Antibody recognition of the Clostridium LexA repressor

The target was the LexA repressor from Clostridium, possibly a single domain of it: MLTEKQKEIFDIIKNYIENKKIPPTVREICKLSGISSTSAIRGYINKLEKEVYILKEKGCCRSIRIQKIS

The starting binder was an antibody Fv, numbered sequentially along each chain: VH: QVQLQQSGPELVRPGVSVKISCKGSGYDFTDSKMHWVKQSHAKSLEWIGVFWPFFDSANYNQKFKGRATMTVDKSSSTAYMELARLTSEDSAIYYCARLVYLEDDDSYTDYWGQGTSVTVSS VL: DIVLTQSPASLAVSLGQRATISCRASESLEEFGANHLNWFQQKPGQPPKLLISAASDLASGVPARFIGSGSGTDFSLNIHPVEEDDTAMYFCQQRLQSPYTFGGGTKLEIK

In silico complex, binder last:
């Protein structure tokens, strides 16, 4: 189960991909979320990946893909 | 440059609705969420909710769910908040607001509308 | 709902001295090392203005004499040295979970 902030980060990523047609970078997620810490954003991303909401490729910029819709 | 211009004061009777507008300029309206905040006469602040224009999605404070409706008109870059079934407890100043990251400063700032006074009189 | 309790409700401080405003949260505001607490200043007749984000990050254009600190459930805003322009209401707000609640506010006056 995701916390509400974790769901918010997921929605930001999902919305970004739908609008821009490419995945966001960590810095872009910082900008959109109001969370300036890149390490915190990576923590959220890792949580989303562990819960199989997203998938990403190691060493690939802009590699996040949505796995769960909700 | 970034501006949020709200509609003017409202004086209404109990039981009716009010719809407040918040026109954004100087930025890409679809790139940021818009928050709505109520400030009562005791200076206390309450978060009403947030609307994300691109996703057409809203998250409401449960206290206002069912009475507050947030919408946007993307073509005019205008956000709206409608509050229904007003009582004297709804007399307050209502703000729209957004939080923005400034890359040049590597820091955040915020932009608020000037506030819309709503007075509910019996 | 996460309750934020500010103290004191008001204080009067001499020019050049230190003002300390406390904000205590009913639940931890920390997640993955980030503290989801903001401080706002509101001068008479104006909307609120962001001073501090993420408990300690200074907002753009805000003087360094505003210092946010704390983590978890206990946070403070320090203003040192206090200047006449600091006469305002001060609010904390948490943005960890909706509703994004505010503290009750602290009135600062310069005597």
């Amino acid at each position: 189960m995701l916390t509400e902030k974790q769901k918010e980060i997921f929605d930001i990523i999902k919305n970004y991909i739908e609008n821009k047609k490419i995945p966001p970078t960590v810095r872009e997620i910082c900008k959109l979320s109001g969370i300036s810490s890149t390490s915190a954003i990576r923590g959220y991303i890792n949580k989303l990946e562990k819960e199989v909401y997203i998938l990403k490729e190691k060493g690939c910029c802009r590699s996040i893909r949505i796995q769960k819709i909700s | 440059q970034v501006q949020l211009q709200q509609s003017g004061p409202e004086l209404v009777r109990p039981g009716v609705s009010v719809k407040i507008s918040c026109k954004g300029s100087g930025y890409d309206f679809t790139d940021s969420k818009m928050h709505w905040v109520k400030q009562s006469h005791a200076k206390s602040l309450e978060w009403i909710g947030v609307f994300w224009p691109f996703f057409d999605s809203a998250n409401y404070n449960q206290k206002f769910k069912g009475r507050a409706t947030m919408t946007v008109d993307k073509s005019s870059s205008t956000a709206y908040m409608e509050l229904a079934r007003l009582t004297s407890e709804d007399s307050a100043i209502y703000y729209c607001a957004r939080l923005v990251y400034l890359e040049d400063d590597d820091s955040y700032t915020d932009y608020w509308g000037q506030g819309t006074s709503v007075t509910v009189s019996s | 709902d996460i309750v934020l309790t500010q103290s004191p409700a008001s204080l009067a401080v001499s020019l050049g001295q230190r003002a300390t405003i406390s904000c205590r949260a009913s639940e931890s505001l920390e997640e993955f090392g980030a503290n989801h607490l903001n401080w706002f200043q509101q001068k008479p007749g104006q909307p609120p203005k962001l001073l501090i984000s993420a408990a300690s990050d200074l907002a753009s254009g805000v003087p360094a004499r505003f210092i946010g600190s704390g983590s978890g459930t206990d946070f403070s805003l320090n203003i040192h040295p206090v200047e006449e322009d600091d006469t305002a209401m001060y609010f904390c707000q948490q943005r960890l979970q909706s509703p994004y609640t505010f503290g009750g506010g602290t009135k600062l006056e310069i005597k």

The site was largely helical. The heavy chain met target E8, I12 and N15 and the stretch from R27 to S36, while the light chain covered T3 to Q6 and the region around Y44. No binder was made or tested, and all structures and outcomes were computed.

Once heavy-chain F55P/L99I/Y108D was introduced, predicted binding stayed about the same. Heavy-chain P55 kept target N15 but lost K14, and I99 made no steady contact. Heavy-chain D108 traded a hydrogen bond to the target's C30 backbone for one to S36. The starting design remained the incumbent.

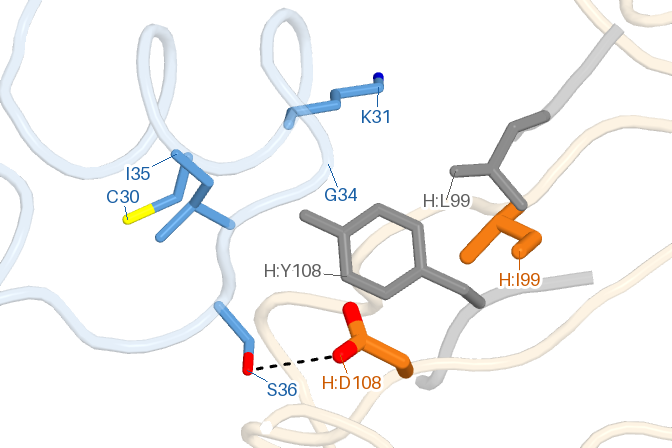
Heavy-chain Y108D/L99I near target C30, G34 and S36, with old side chains gray, new ones orange and target residues blue. Each close-up shows one of several predicted models, with close polar atoms joined by dashes; the description keeps to bonds found in a majority of the models.

Heavy-chain Y101D/Y108D was combined with light-chain L96V, and the predicted outcome was a steep decline. The variant could not be placed reliably, leaving the cause uncertain. It had replaced two rings lying against the target with small, charged groups that are costly to bury.

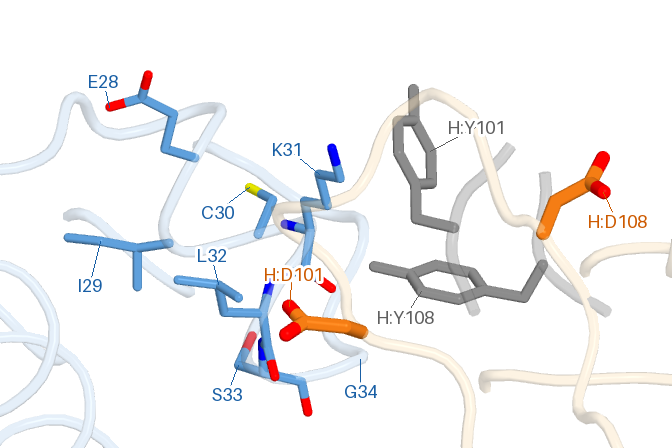
Heavy-chain Y108D/Y101D, laid onto the earlier pose, near target C30, K31 and G34.

The heavy-chain D31E/K33F/F54G variant was expected to bind less tightly than the incumbent. Heavy-chain F33 exchanged a salt bridge with target E8 for packing on I12 and L32. Heavy-chain G54 made a backbone hydrogen bond to target N19, but had no side chain to replace the ring's packing.

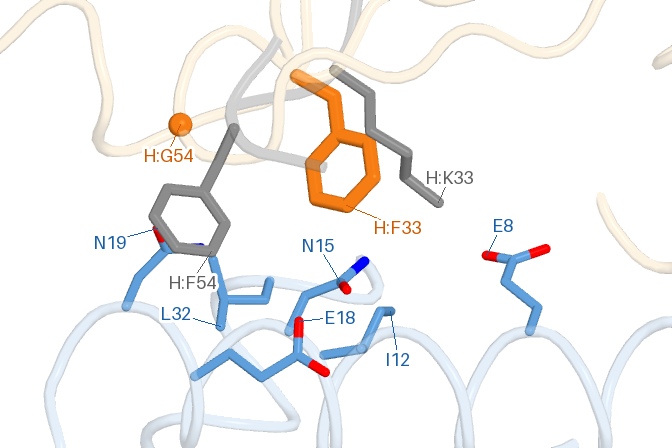
Heavy-chain K33F/F54G near target E8, I12, N19 and L32.

With heavy-chain Y101F/Y108H and light-chain L96I, the modelled interaction strengthened. Lacking a hydroxyl, heavy-chain F101 gave up the hydrogen bond to target R27 and settled against S36. Heavy-chain H108 moved its hydrogen bond from the target's C30 backbone to that of G34. Both rings plausibly suited this loop, where glycine leaves the backbone accessible. This variant became the incumbent.

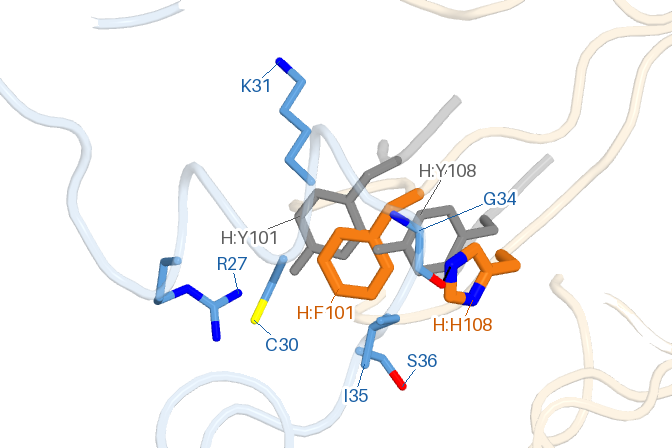
Heavy-chain Y108H/Y101F near target R27, C30, G34 and S36.

The edits heavy-chain W52K/F55L/H108F brought no clear predicted change. Heavy-chain K52 lost the tryptophan's packing on target I12 and L32, and F108 could not hydrogen-bond to G34. Added contacts, including heavy-chain L55 with target D11 and heavy-chain D31 with target K31, may have compensated.

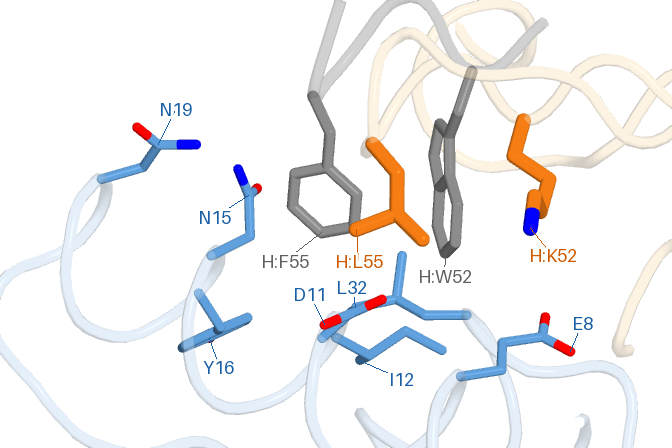
Heavy-chain F55L/W52K near target D11, I12, N15 and L32.

A variant carrying heavy-chain F55L/F101I and light-chain I96L was predicted to bind more tightly. Heavy-chain I101 packed on target G34 as well as S36. Heavy-chain L55 shifted from target I12 toward D11, while its neighbour F54 gained N15, Y16 and L32. Closer nonpolar packing was a likely reason, though no edit was isolated. The variant became the incumbent, restoring the original light chain.

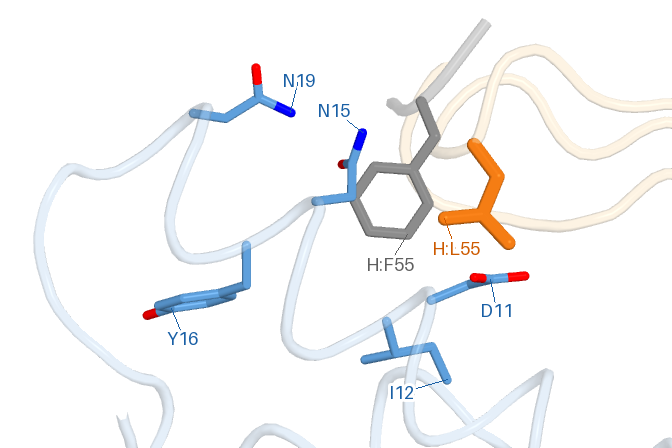
Heavy-chain F55L near target D11, I12 and N15.

Once heavy-chain E103Q and light-chain E31P/D57Y were introduced, predicted binding weakened sharply. Light-chain E31 had hydrogen-bonded to target T3, Q6 and Y44, whereas proline, with no polar side chain, only grazed Y44. New packing of light-chain Y57 on target S36 apparently could not offset this.

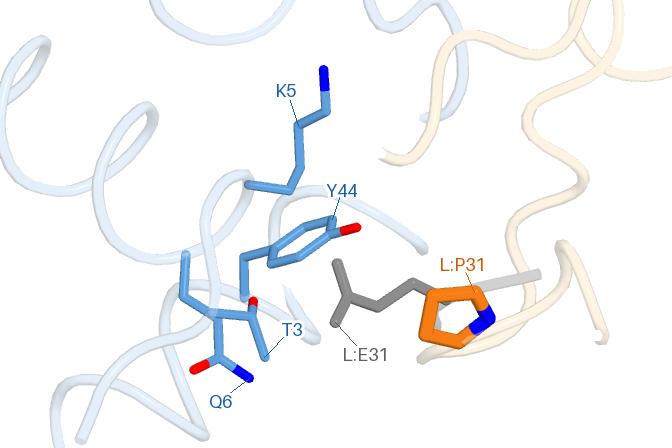
Light-chain E31P near target T3, Q6 and Y44.

Heavy-chain K33Y/I101T was paired with light-chain S98L, and the computed result was a large decline. Heavy-chain Y33 lost the salt bridge to target E8, and the smaller, polar T101 left G34 and S36. Light-chain L98 rested on target E4 without either of the serine's hydrogen bonds.

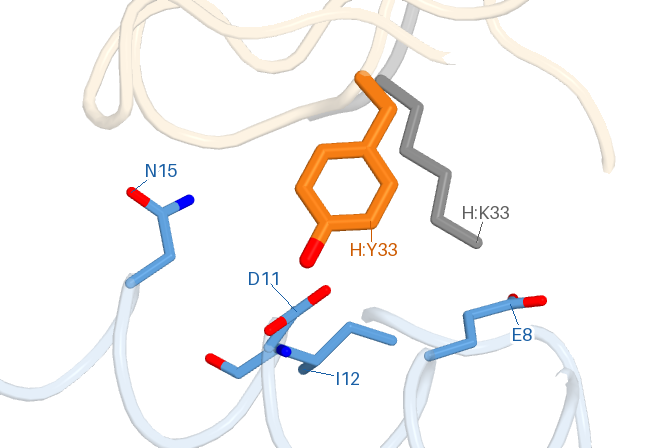
Heavy-chain K33Y, with the old binder laid onto the new pose, near target E8 and I12.

The variant with heavy-chain F54Y and light-chain D57S/L96P was expected to bind far less tightly. Heavy-chain Y54 gained a hydrogen bond to the target's Y16 backbone but lost I12, and light-chain E31 and F32 stopped packing on target Q6. These modest shifts did not fully explain the drop, although proline may have strained its light-chain loop.

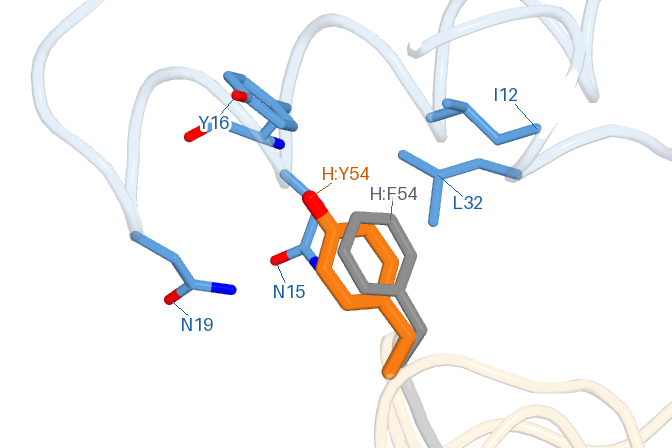
Heavy-chain F54Y near target I12, N15, Y16 and L32.

With heavy-chain F54S and light-chain F32W/R95W, the modelled interaction weakened. The light-chain tryptophans added target A40 and I35. Heavy-chain S54, however, replaced packing on target I12, N15, Y16 and L32 with a hydrogen bond to N15, and was probably too short to cover this patch.

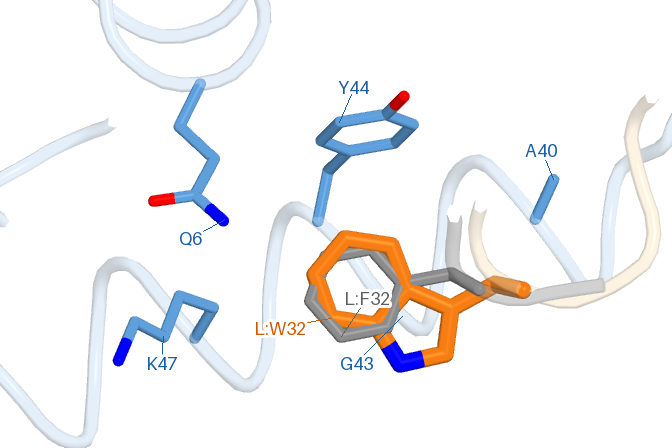
Light-chain F32W near target Q6, A40, Y44 and K47.

The edits light-chain H36Q/R95Q/L96E left predicted binding much as it was. Light-chain Q36 lost the hydrogen bond to target Y44, which thus seemed dispensable. Light-chain Q95 kept its bond to target K5, as this came from the binder's backbone.

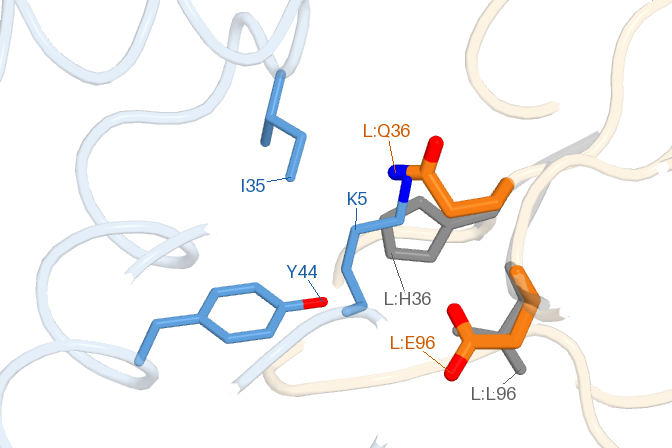
Light-chain H36Q/L96E near target K5, I35 and Y44.

A variant with heavy-chain I101V and light-chain D57T/S98D was predicted to bind less tightly. One carbon shorter than isoleucine, heavy-chain V101 no longer held target G34 and S36. Light-chain D98 lost the serine's side-chain hydrogen bond and put a negative charge beside target E4, probably repelling it.

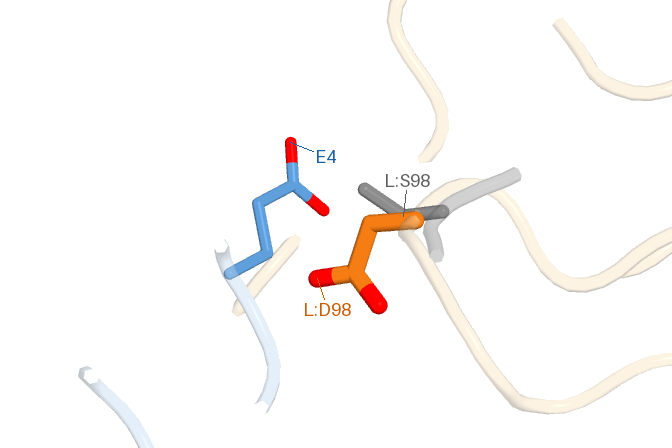
Light-chain S98D beside target E4.

Once heavy-chain F54M/L55F and light-chain L96Y were introduced, computed binding persisted at a similar level. The flexible heavy-chain M54 kept target L32 and reached K20, while heavy-chain F55 took over I12. The two positions appeared able to share this surface.

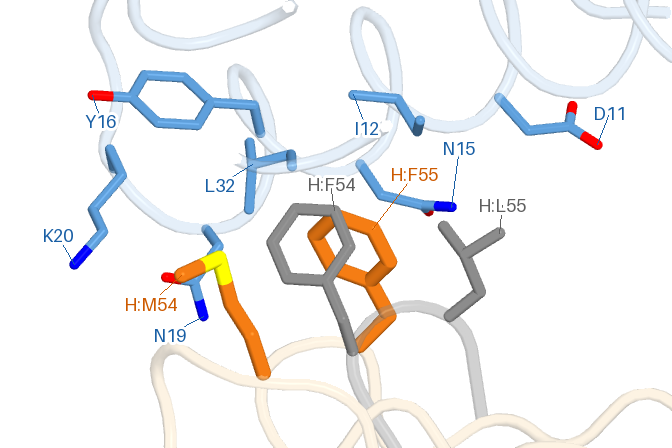
Heavy-chain F54M/L55F near target I12, N15, K20 and L32.

Heavy-chain K33Y/F54N was joined by light-chain R95W, and the predicted outcome was a severe decline. Heavy-chain Y33 again gave up target E8 for I12. Heavy-chain N54 hydrogen-bonded to target N15 but left Y16 and L32, and heavy-chain W52 also lost L32. New hydrogen bonds seemed a poor substitute for that packing.

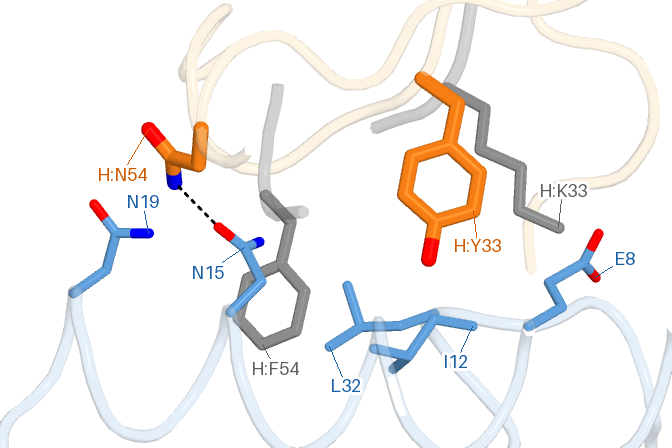
Heavy-chain F54N/K33Y, with the old binder laid onto the new pose, near target E8, I12, N15 and L32.

The variant with heavy-chain I101F/D106E and light-chain L96F was expected to bind more weakly. Heavy-chain F101 lay on target K31 instead of G34 and S36, suggesting that isoleucine fitted the loop better. Heavy-chain E106 kept its negative charge yet lost the salt bridge to target R27.

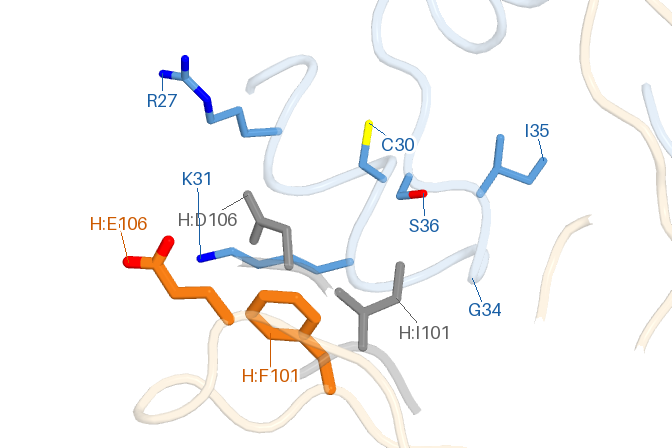
Heavy-chain I101F/D106E near target R27, K31, G34 and S36.

With heavy-chain K33G/F54Q and light-chain F32Y, the modelled interaction was essentially unaltered. The salt bridge to target E8 disappeared, so its loss alone was unlikely to explain the declines with rings at heavy-chain 33. Heavy-chain Q54 still reached target Y16. Light-chain Y32 hydrogen-bonded to target Q6 and heavy-chain D31 paired with target K31, perhaps compensating.

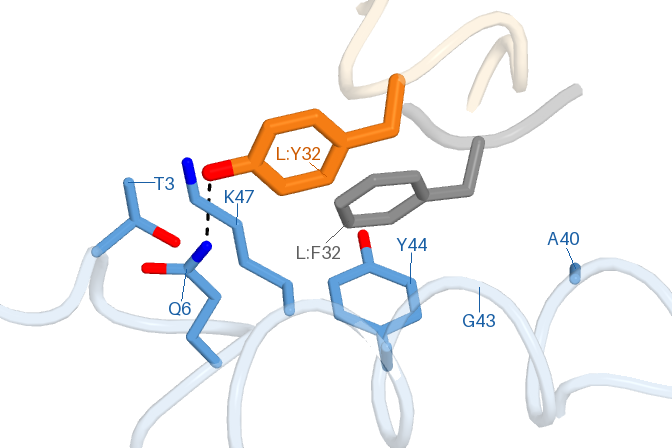
Light-chain F32Y near target Q6, Y44 and K47.

Heavy-chain D106N was combined with light-chain E31I/H36K, and predicted binding fell steeply. No dependable pose emerged, so explanations remained tentative. Isoleucine could not supply the hydrogen bonds of light-chain E31, and light-chain K36 would have placed a positive charge near target K5.

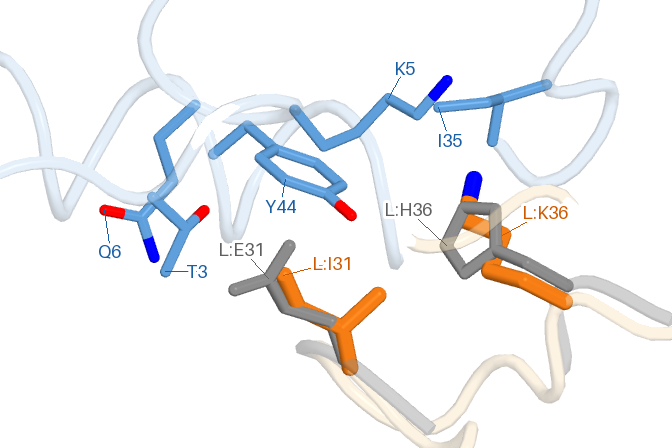
Light-chain E31I/H36K, laid onto the earlier pose, near target T3, K5, Q6 and Y44.

The variant with heavy-chain D106G and light-chain F32Y/R95V was predicted to bind about as tightly as the incumbent. The salt bridge to target R27 vanished, suggesting it was not essential. Light-chain Y32 took over the hydrogen bond to target Q6 from light-chain E31, and light-chain V95 kept the backbone bond to target K5.

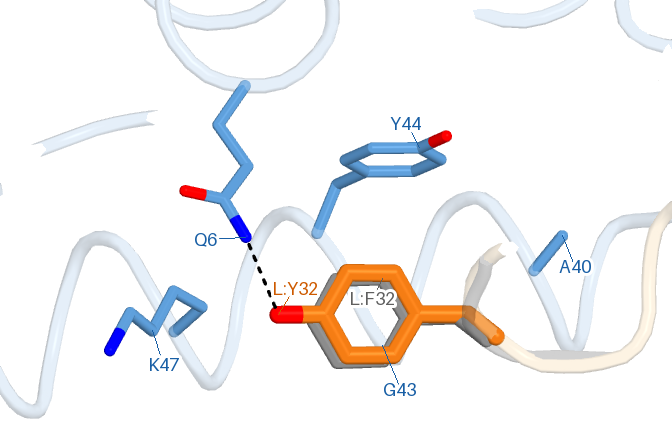
Light-chain F32Y near target Q6, A40, Y44 and K47.

The best design was the last incumbent, which carried heavy-chain F55L/Y101I/Y108H and was predicted, with a confidently modelled interface, to bind better than the start: VH: QVQLQQSGPELVRPGVSVKISCKGSGYDFTDSKMHWVKQSHAKSLEWIGVFWPFLDSANYNQKFKGRATMTVDKSSSTAYMELARLTSEDSAIYYCARLVILEDDDSHTDYWGQGTSVTVSS VL: DIVLTQSPASLAVSLGQRATISCRASESLEEFGANHLNWFQQKPGQPPKLLISAASDLASGVPARFIGSGSGTDFSLNIHPVEEDDTAMYFCQQRLQSPYTFGGGTKLEIK

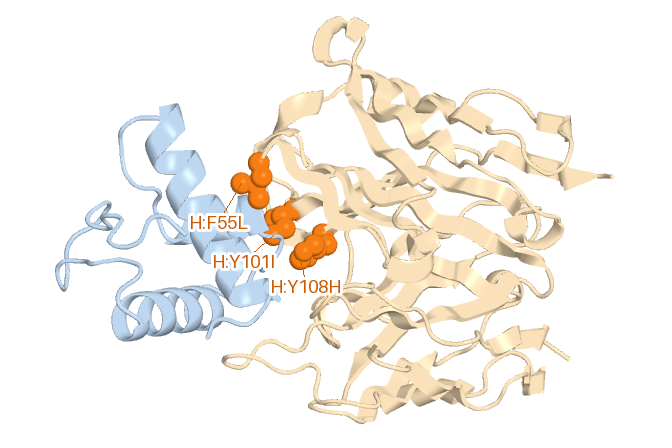
The final complex, with the target pale blue, the binder pale orange and side chains that differ from the start as orange spheres.

Since edits always came in groups, each preference was an inference. On the heavy chain, the predictions favored isoleucine at 101 and histidine at 108 against the target's G34 to S36 loop. They also favored W52, F54 and L55 over the target surface running from D11 to Y16 and across to L32. Methionine and glutamine were tolerated at heavy-chain 54, whereas short residues and tyrosine appeared only in poorer variants.

On the light chain, the predictions favored glutamate at 31 to hydrogen-bond with target T3, Q6 and Y44, phenylalanine or tyrosine at 32 against Y44 and K47, and serine at 98 beside E4. The salt bridges to target E8 and R27 seemed negotiable. The edits to avoid were rings at heavy-chain 33, small or acidic residues at heavy-chain 101, nonpolar residues at light-chain 31, and leucine or aspartate at light-chain 98. Every replacement of light-chain D57 also accompanied a predicted decline, which its slight contact with the target did not explain.